Designing a minibinder against N-acetylmuramoyl-L-alanine amidase

The binder covers a patch of N-acetylmuramoyl-L-alanine amidase made largely of loops and a stretch of helix, where aromatic side chains lie among polar and charged groups. All structures and binding outcomes here come from computation, and none has been measured.

The target sequence: MAYKANTKKRARTDFLVVHCAATKPSANIGAYDIDRWHRAQGWFCIGYHYVIRRDGTVEEGRDLEVIGAHVSGHNEYSVGICMAGGVSEKDVNVPENNFTPAQLESLKKLLLELRTKYPKARIQGHRDFPGVKKACPSFDVASWLKAEGIPNP

The starting binder, a 75-residue helical miniprotein: SIDAALAAMNEDQLAGALNLAIKGRELKRRGRSLSEQIGNRHMLSMMEIDFDKMDDAQLREAIRKARRHLRRARQ

Predicted starting complex, target first:
């Protein structure tokens, strides 16, 4: 154990941000793996607040009420949710929408629960912030929200 | 600019950026790249600054700036 969690709490929550781990569909990773990777680079701990494993299991990451490390410039007012997957099995440089039905079901449930706690927070993908050139989370979150009937203020 | 990117980072991200800038400079002196050495696609996908595109002088300046921002972020 290298660091205590960041002790600074968020003053507000304006966004629920969907990420992918940029891992292959076959990679069985979760919060423990991401925490190891993030701490190895010098971070306090895992930067995401939640991780959704390939089988749909929802794991807690960094404490929900503290500032995460998942979107530069926006961490102070956002919750980060990371879905395992998001790149092609054949080429990790190719973004791919490969999330499982179980993962998407868990994501919907989690977002609805968080929305009760943060009724004004907008739900979006990492790539949907202005100026972001990344493919994360490898799918169109806005279109998915509409298809699932998830309200977005 | 690199200073604008660093200014947007929190303490976690600044510590990471400093480590990568230092490692990138060491690798460049040996003719190698950060992206090749890291190998972890997740961590590569999270990088905000492309240190492999910097020369030695730019890397030295990036290290200096990252240390300054990190010091300020820590109090």
């Amino acid at each position: 154990m290298a660091y205590k969690a960041n002790t600074k709490k968020r003053a507000r929550t304006d966004f629920l941000v969907v990420h992918c781990a940029a891992t292959k569909p076959s990679a069985n990773i979760g919060a423990y793996d991401i925490d190891r990777w993030h701490r190895a680079q010098g971070w306090f701990c895992i930067g995401y607040h939640y991780v959704i494993r390939r089988d749909g299991t929802v794991e807690e990451g960094r404490d929900l009420e503290v500032i995460g490390a998942h979107v530069s410039g926006h961490n102070e007012y956002s919750v980060g949710i990371c879905m395992a997957g998001g790149v092609s099995e054949k080429d990790v440089n190719v973004p791919e929408n490969n999330f499982t039905p179980a993962q998407l079901e868990s994501l919907k449930k989690l977002l609805l629960e968080l929305r009760t706690k943060y009724p004004k927070a907008r739900i979006q993908g990492h790539r949907d912030f202005p100026g972001v050139k990344k493919a994360c989370p490898s799918f169109d979150v806005a279109s998915w929200l509409k298809a699932e009937g998830i309200p977005n203020p | 600019s690199i200073d604008a990117a660093l200014a947007a980072m929190n303490e976690d991200q600044l510590a990471g950026a400093l480590n990568l800038a230092i490692k990138g400079r060491e690798l460049k002196r040996r003719g190698r790249s950060l992206s090749e050495q890291i190998g972890n696609r997740h961590m590569l996908s999270m990088m905000e600054i492309d240190f492999d595109k910097m020369d030695d002088a730019q890397l030295r300046e990036a290290i200096r700036k990252a240390r300054r921002h990190l010091r300020r972020a820590r109090q």

Each variant makes one substitution in the binder and is compared with the baseline, the best design up to that point.

Does alanine 15 to arginine improve binding? Ala15, in the binder's second helix, only grazes the target's Gln41 and Gly42. Yes, an improvement is predicted, and this variant becomes the baseline. Arg15 hydrogen-bonds to the backbone of the target's Gly42 and lies against Phe44. In this setting, its length probably helps by reaching groups that alanine cannot.

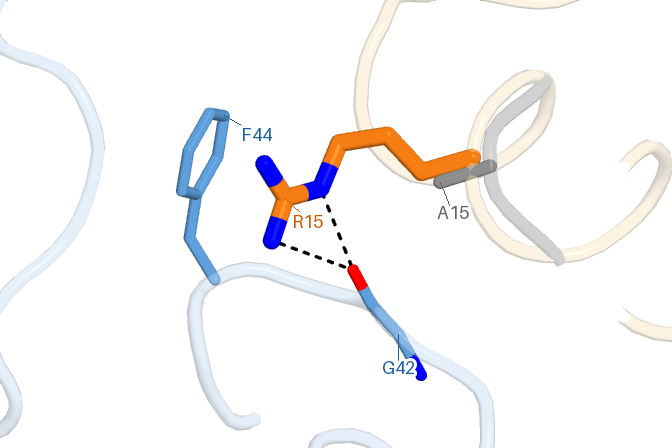
Alanine 15 to arginine beside Gly42 and Phe44, with the old side chain gray, the new one orange and target residues blue. Only one of the repeated predictions is pictured each time, with dashes for its possible hydrogen bonds; the text counts only contacts that most of the models share.

What does glycine 16 to tyrosine do to complex formation? Gly16, in the second helix, brushes the target's Gln41 and Trp43. Complex formation is predicted to be strongly disfavoured. Tyrosine presses against both, but the binder's Gln13 loses contact with Trp43, suggesting that the ring crowds a close approach.

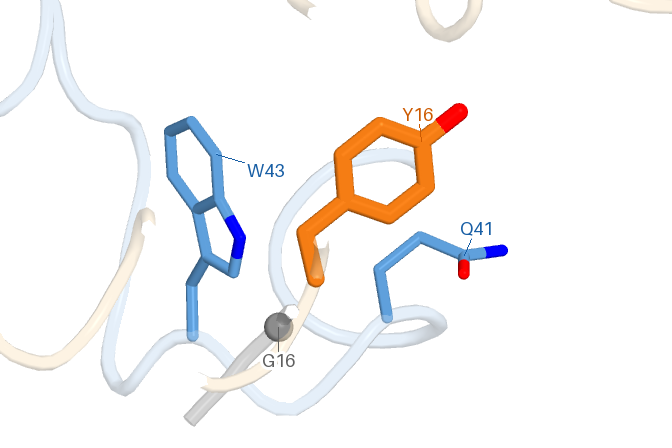
Glycine 16 to tyrosine, with the target's Gln41 and Trp43.

Does glutamate 48 to tyrosine raise binding? Glu48, in a binder loop, forms a salt bridge with the target's Lys134. It doesn't; predicted binding is flat. Tyrosine rests against the target's Ser72 and Lys134 and hydrogen-bonds to His126 and the Ser72 backbone, which may offset the lost charge pair.

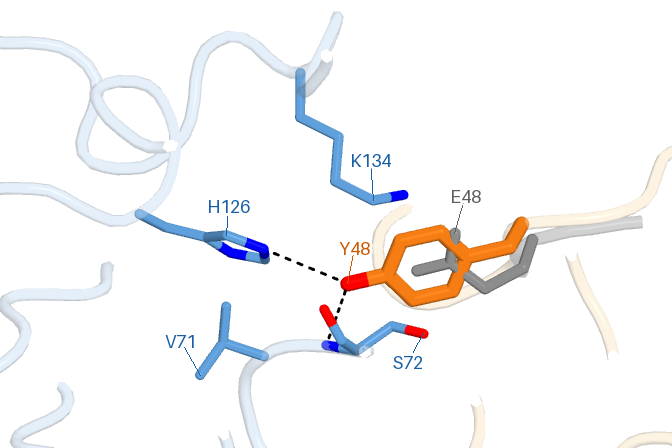
Glutamate 48 to tyrosine, with the target's Ser72, His126 and Lys134.

Is asparagine 40 to alanine an improvement? Asn40, in the third helix, leans on the target's Trp37. No; modelled binding is neither better nor worse. Alanine makes no lasting contact, but the binder's Ile38 now meets the target's Thr23 and Trp37, perhaps compensating.

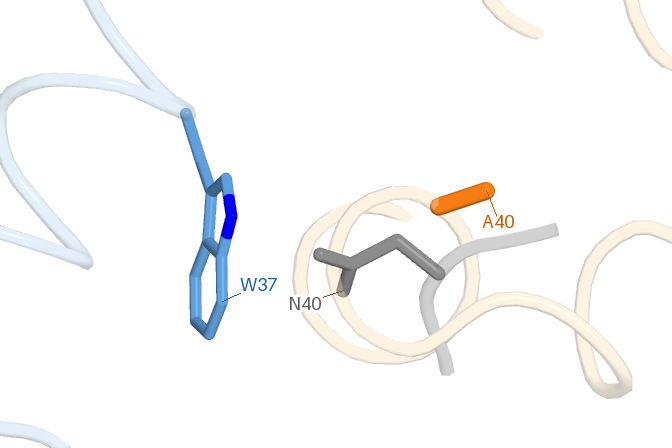
Asparagine 40 to alanine, with the target's Trp37.

How does histidine 42 to asparagine affect complex formation? His42, in the third helix, nestles against the target's Ala21, Trp37 and Tyr48, hydrogen-bonding to His38 and the Ala21 backbone. Complex formation is predicted to be disfavoured. Asparagine keeps those bonds and adds another to Tyr48, but of the packing only that with Trp37 survives. It probably fills the pocket less well than a ring.

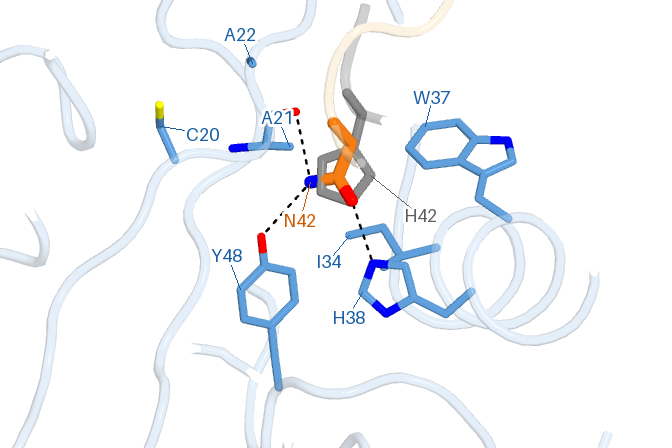
Histidine 42 to asparagine, with the target's Ala21, Trp37, His38 and Tyr48.

Does glutamate 11 to methionine raise binding? Glu11, early in the second helix, lies against the target's Phe44. It doesn't; it lowers predicted binding sharply. The variant cannot be placed reliably on the target, so contacts offer no explanation. One possibility is that a negative charge stabilises this end of the helix.

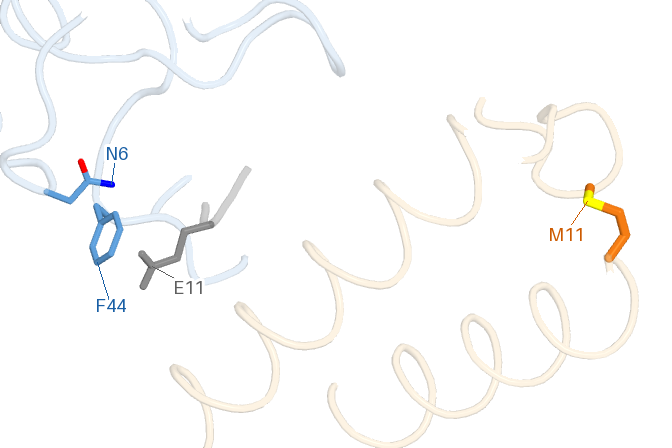
Glutamate 11 to methionine, overlaid on the earlier design's pose, with the target's Asn6 and Phe44.

Does glutamate 48 to methionine improve on the baseline? The binder's Glu48 still pairs with the target's Lys134. No, a regression is predicted. Methionine trades the salt bridge for contact with the target's Val132. Unlike tyrosine, it brings no replacement hydrogen bonds, so this site seems to prefer a polar group.

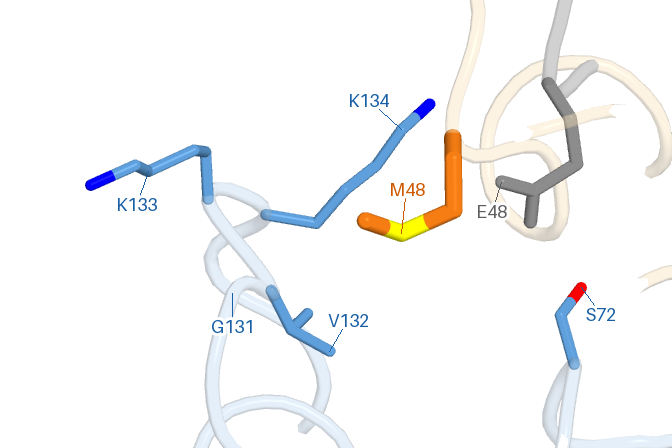
Glutamate 48 to methionine, with the target's Val132, Lys133 and Lys134.

What follows for the complex from glutamine 13 to asparagine? Gln13, in the second helix, touches the target's Trp43 and hydrogen-bonds to Ser72 and Asn75. Complex formation is predicted to be disfavoured. Asparagine retains the bonds but loses Trp43, and the binder's Ala8 leaves Ser72. The shorter side chain may span this gap less comfortably.

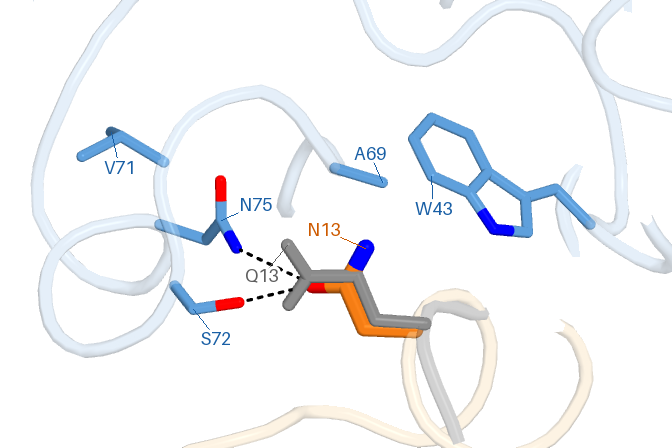
Glutamine 13 to asparagine, with the target's Trp43, Ser72 and Asn75.

Does arginine 32 to lysine raise binding? Arg32 sits in a binder loop without persistent target contact. It doesn't; computed binding is flat. Lysine also stays clear of the target and keeps the positive charge, so presumably little changes.

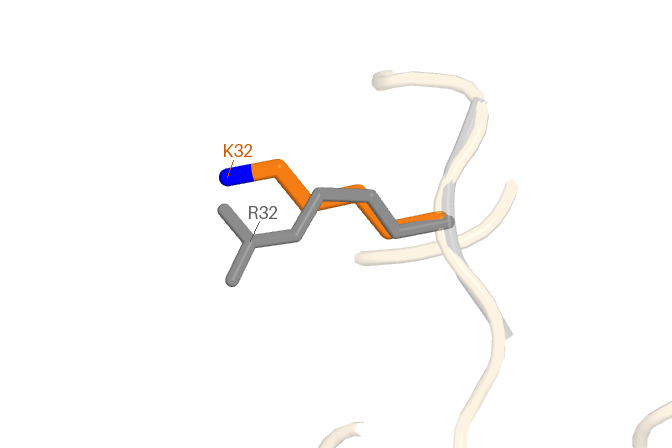
Arginine 32 to lysine, with no target residue near enough to draw.

Is aspartate 12 to leucine an improvement? Asp12, in the second helix, contacts the target's Trp43, Phe44 and Ala69, hydrogen-bonds with Trp43 and the Phe44 backbone, and forms a salt bridge with Arg62. No, a regression is predicted. Leucine keeps its backbone bond to Trp43 and contact with Phe44, but the salt bridge goes and the binder settles differently. Despite the aromatic neighbours, the site appears to need an acid.

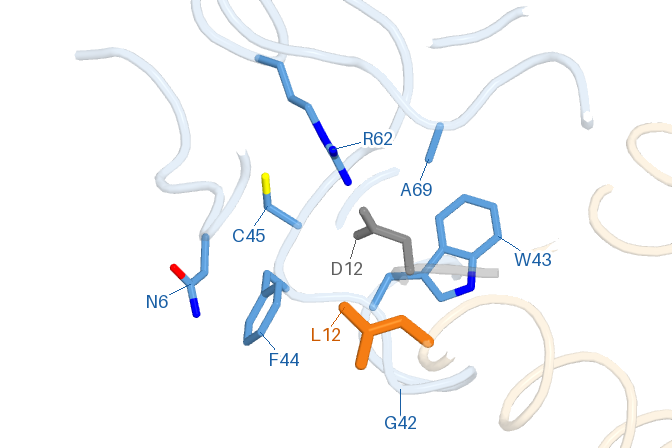
Aspartate 12 to leucine, with the target's Trp43, Phe44, Arg62 and Ala69.

How does the complex respond to glycine 16 to methionine? The binder's Gly16 lightly touches the target's Gln41 and Trp43. Complex formation is predicted to be strongly disfavoured. Methionine contacts both, while the binder's Glu11 and Asp12 lose their packing with Phe44, and Gln13 with Trp43. A flexible chain fares as poorly as a ring, which points to lack of room.

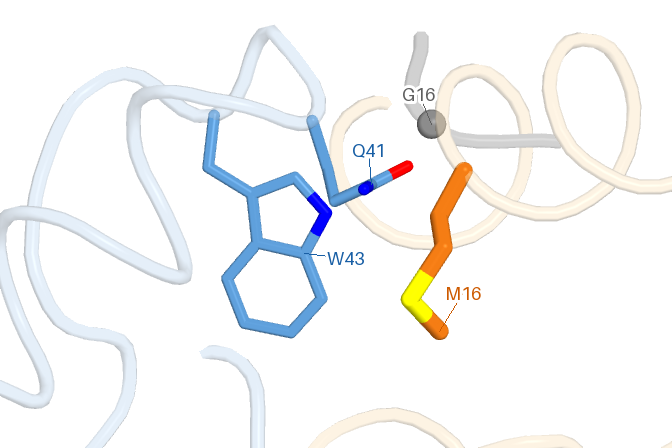
Glycine 16 to methionine, with the target's Gln41 and Trp43.

Does aspartate 12 to glutamate raise binding? The binder's Asp12 lies against the target's Trp43, Phe44 and Ala69 and pairs with Arg62. It does in the prediction, and this variant, which retains Arg15, becomes the baseline. Glutamate keeps those contacts, though not the bond to the Phe44 backbone. The binder's Ile38 gains the target's Thr23 and Trp37, while Glu11 and Gln13 lose their aromatic contacts. The longer acid may let the binder sit better while holding the salt bridge.

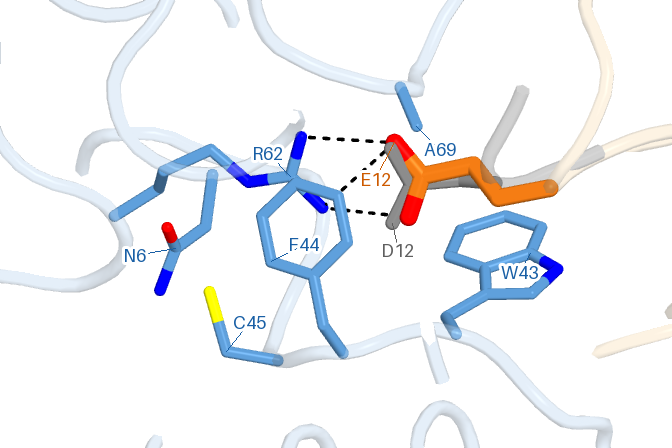
Aspartate 12 to glutamate, with the target's Trp43, Phe44, Arg62 and Ala69.

Does alanine 8 to glutamate improve binding? Ala8, in the first helix, touches the target's Ser72 and makes a backbone-to-backbone hydrogen bond with Gly73. No; predicted binding is neither better nor worse. Glutamate preserves both interactions, suggesting that the backbone does most of the work here.

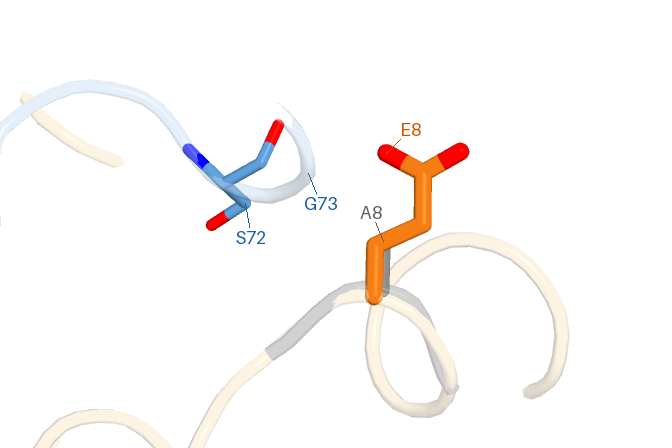
Alanine 8 to glutamate, with the target's Ser72 and Gly73.

What does arginine 15 to glutamate mean for complex formation? The binder's Arg15 hydrogen-bonds to the backbone of the target's Gly42. Complex formation is predicted to be strongly disfavoured. Glutamate finds no stable partner, and the binder's Glu12 and Gln13 lose the target's Ala69 and Asn75 respectively. Another acid near the binder's Glu11 and Glu12 may cause repulsion.

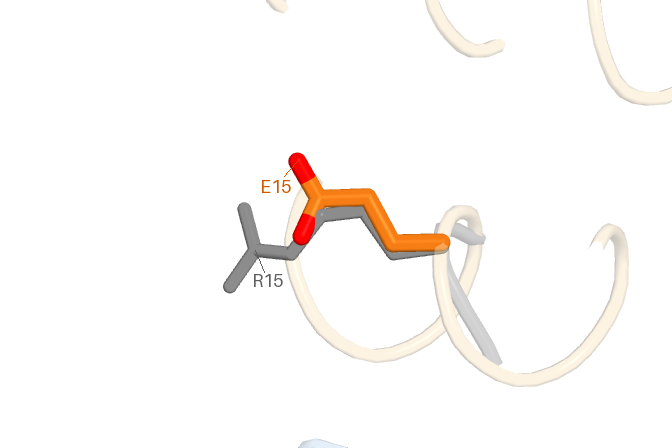
Arginine 15 to glutamate, with the old binder overlaid on the new pose and no target residue near enough to draw.

Does leucine 44 to histidine raise binding? Leu44, in the third helix, hydrogen-bonds through its backbone to the target's Lys134. It doesn't; modelled binding is flat. Histidine makes the same bond, which is probably why the side chain matters little.

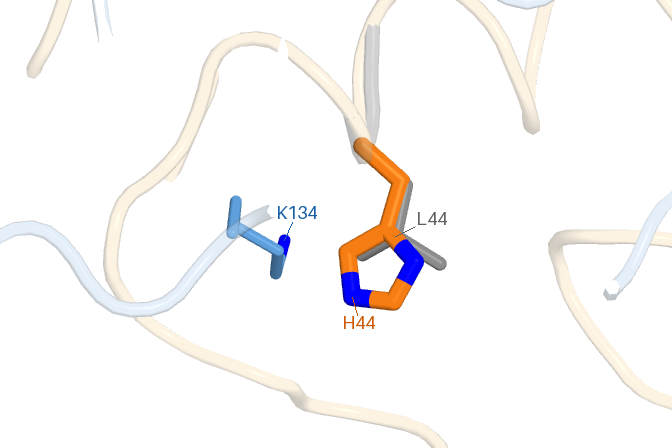
Leucine 44 to histidine, with the target's Lys134.

Is arginine 15 to alanine an improvement, now that the binder carries Glu12? Arg15 still bonds to the backbone of the target's Gly42. No; predicted binding is neither better nor worse, and Arg15 stays. Alanine merely skims the target's Gln41. Arginine's earlier advantage may therefore depend on context, and the penalty for glutamate seems to reflect its charge more than the lost bond.

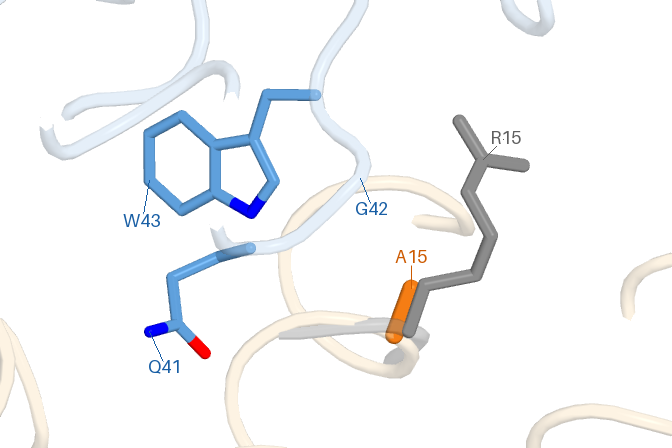
Arginine 15 to alanine, with the target's Gln41, Gly42 and Trp43.

How does lysine 23 to asparagine affect the complex? Lys23, in the second helix, has only a glancing contact with the target's Gln41. Complex formation is predicted to be disfavoured. Asparagine makes no regular contact, and the binder's Ile38, Arg41 and Leu44 each lose an interaction. The local contacts explain little, though asparagine's poor fit in helices may contribute.

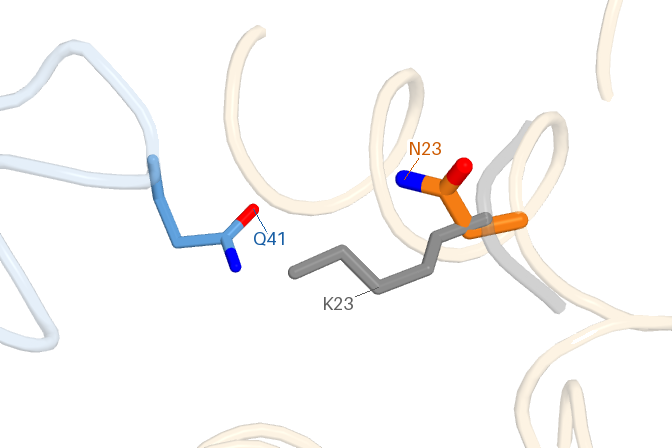
Lysine 23 to asparagine, with the target's Gln41.

Does methionine 47 to glutamine raise binding? Met47, in the loop after the third helix, bonds through its backbone to the target's Lys134. It doesn't; it greatly lowers predicted binding. That bond survives, so the cause is unclear. The binder's Ile38 loses the target's Thr23 and Trp37, hinting that methionine may help hold the binder's shape.

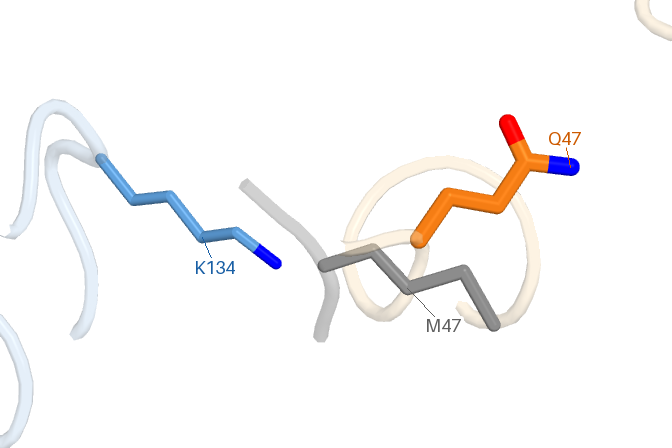
Methionine 47 to glutamine, with the target's Lys134.

Does histidine 42 to leucine improve binding? The binder's His42 fits among the target's Ala21, Trp37 and Tyr48, bonding to His38 and the Ala21 backbone. No, a large regression is predicted. Leucine contacts the target's Ala21, Ile34 and Trp37 but forms no hydrogen bonds there. Together with the asparagine result, this suggests a pocket that needs both polarity and a ring's shape.

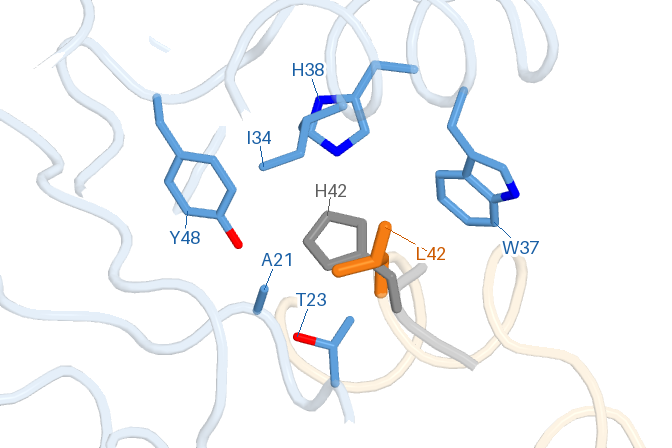
Histidine 42 to leucine, with the target's Ala21, Ile34, Trp37, His38 and Tyr48.

The best design overall carries alanine 15 to arginine and aspartate 12 to glutamate. It is predicted to bind better than the starting binder, with a confidently modelled interface.

Its sequence: SIDAALAAMNEEQLRGALNLAIKGRELKRRGRSLSEQIGNRHMLSMMEIDFDKMDDAQLREAIRKARRHLRRARQ

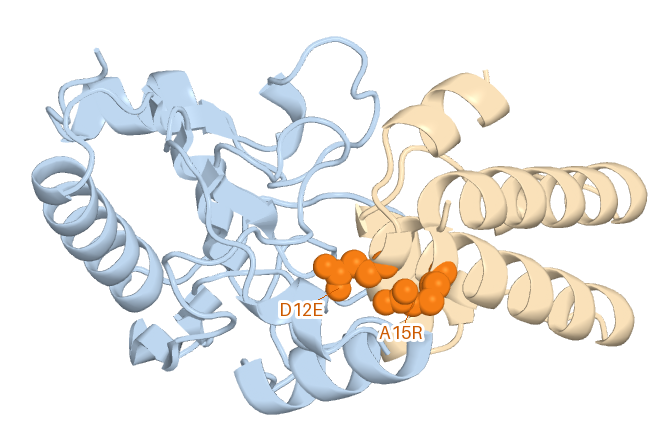
The final complex, with the target pale blue, the binder pale orange and the side chains that differ from the start as orange spheres.

What does this target want from a binder? In the binder's second helix, the predictions favour an acid at position 12, preferably glutamate, to pair with the target's Arg62 beside Trp43 and Phe44. They favour glutamine over asparagine at 13, facing the target's Asn75, and glycine over bulky residues at 16. Binder position 15 accepts arginine or, alongside Glu12, alanine, but not glutamate.

In the third helix, they favour histidine at 42, combining packing and hydrogen bonds among the target's Ala21, Trp37, His38 and Tyr48. The binder's Ile38, Met43 and Met46 supply surrounding nonpolar contact, though alternatives are untested. At binder position 48, near the target's Lys134, glutamate or tyrosine is preferred to methionine.

Binder positions 8, 32, 40 and 44 tolerate the substitutions tried, whereas the predictions favour keeping Glu11, Lys23 and Met47 despite their sparse contacts. Above all, they argue against crowding position 16 or exchanging the polar anchors at 12 and 42 for purely hydrophobic side chains.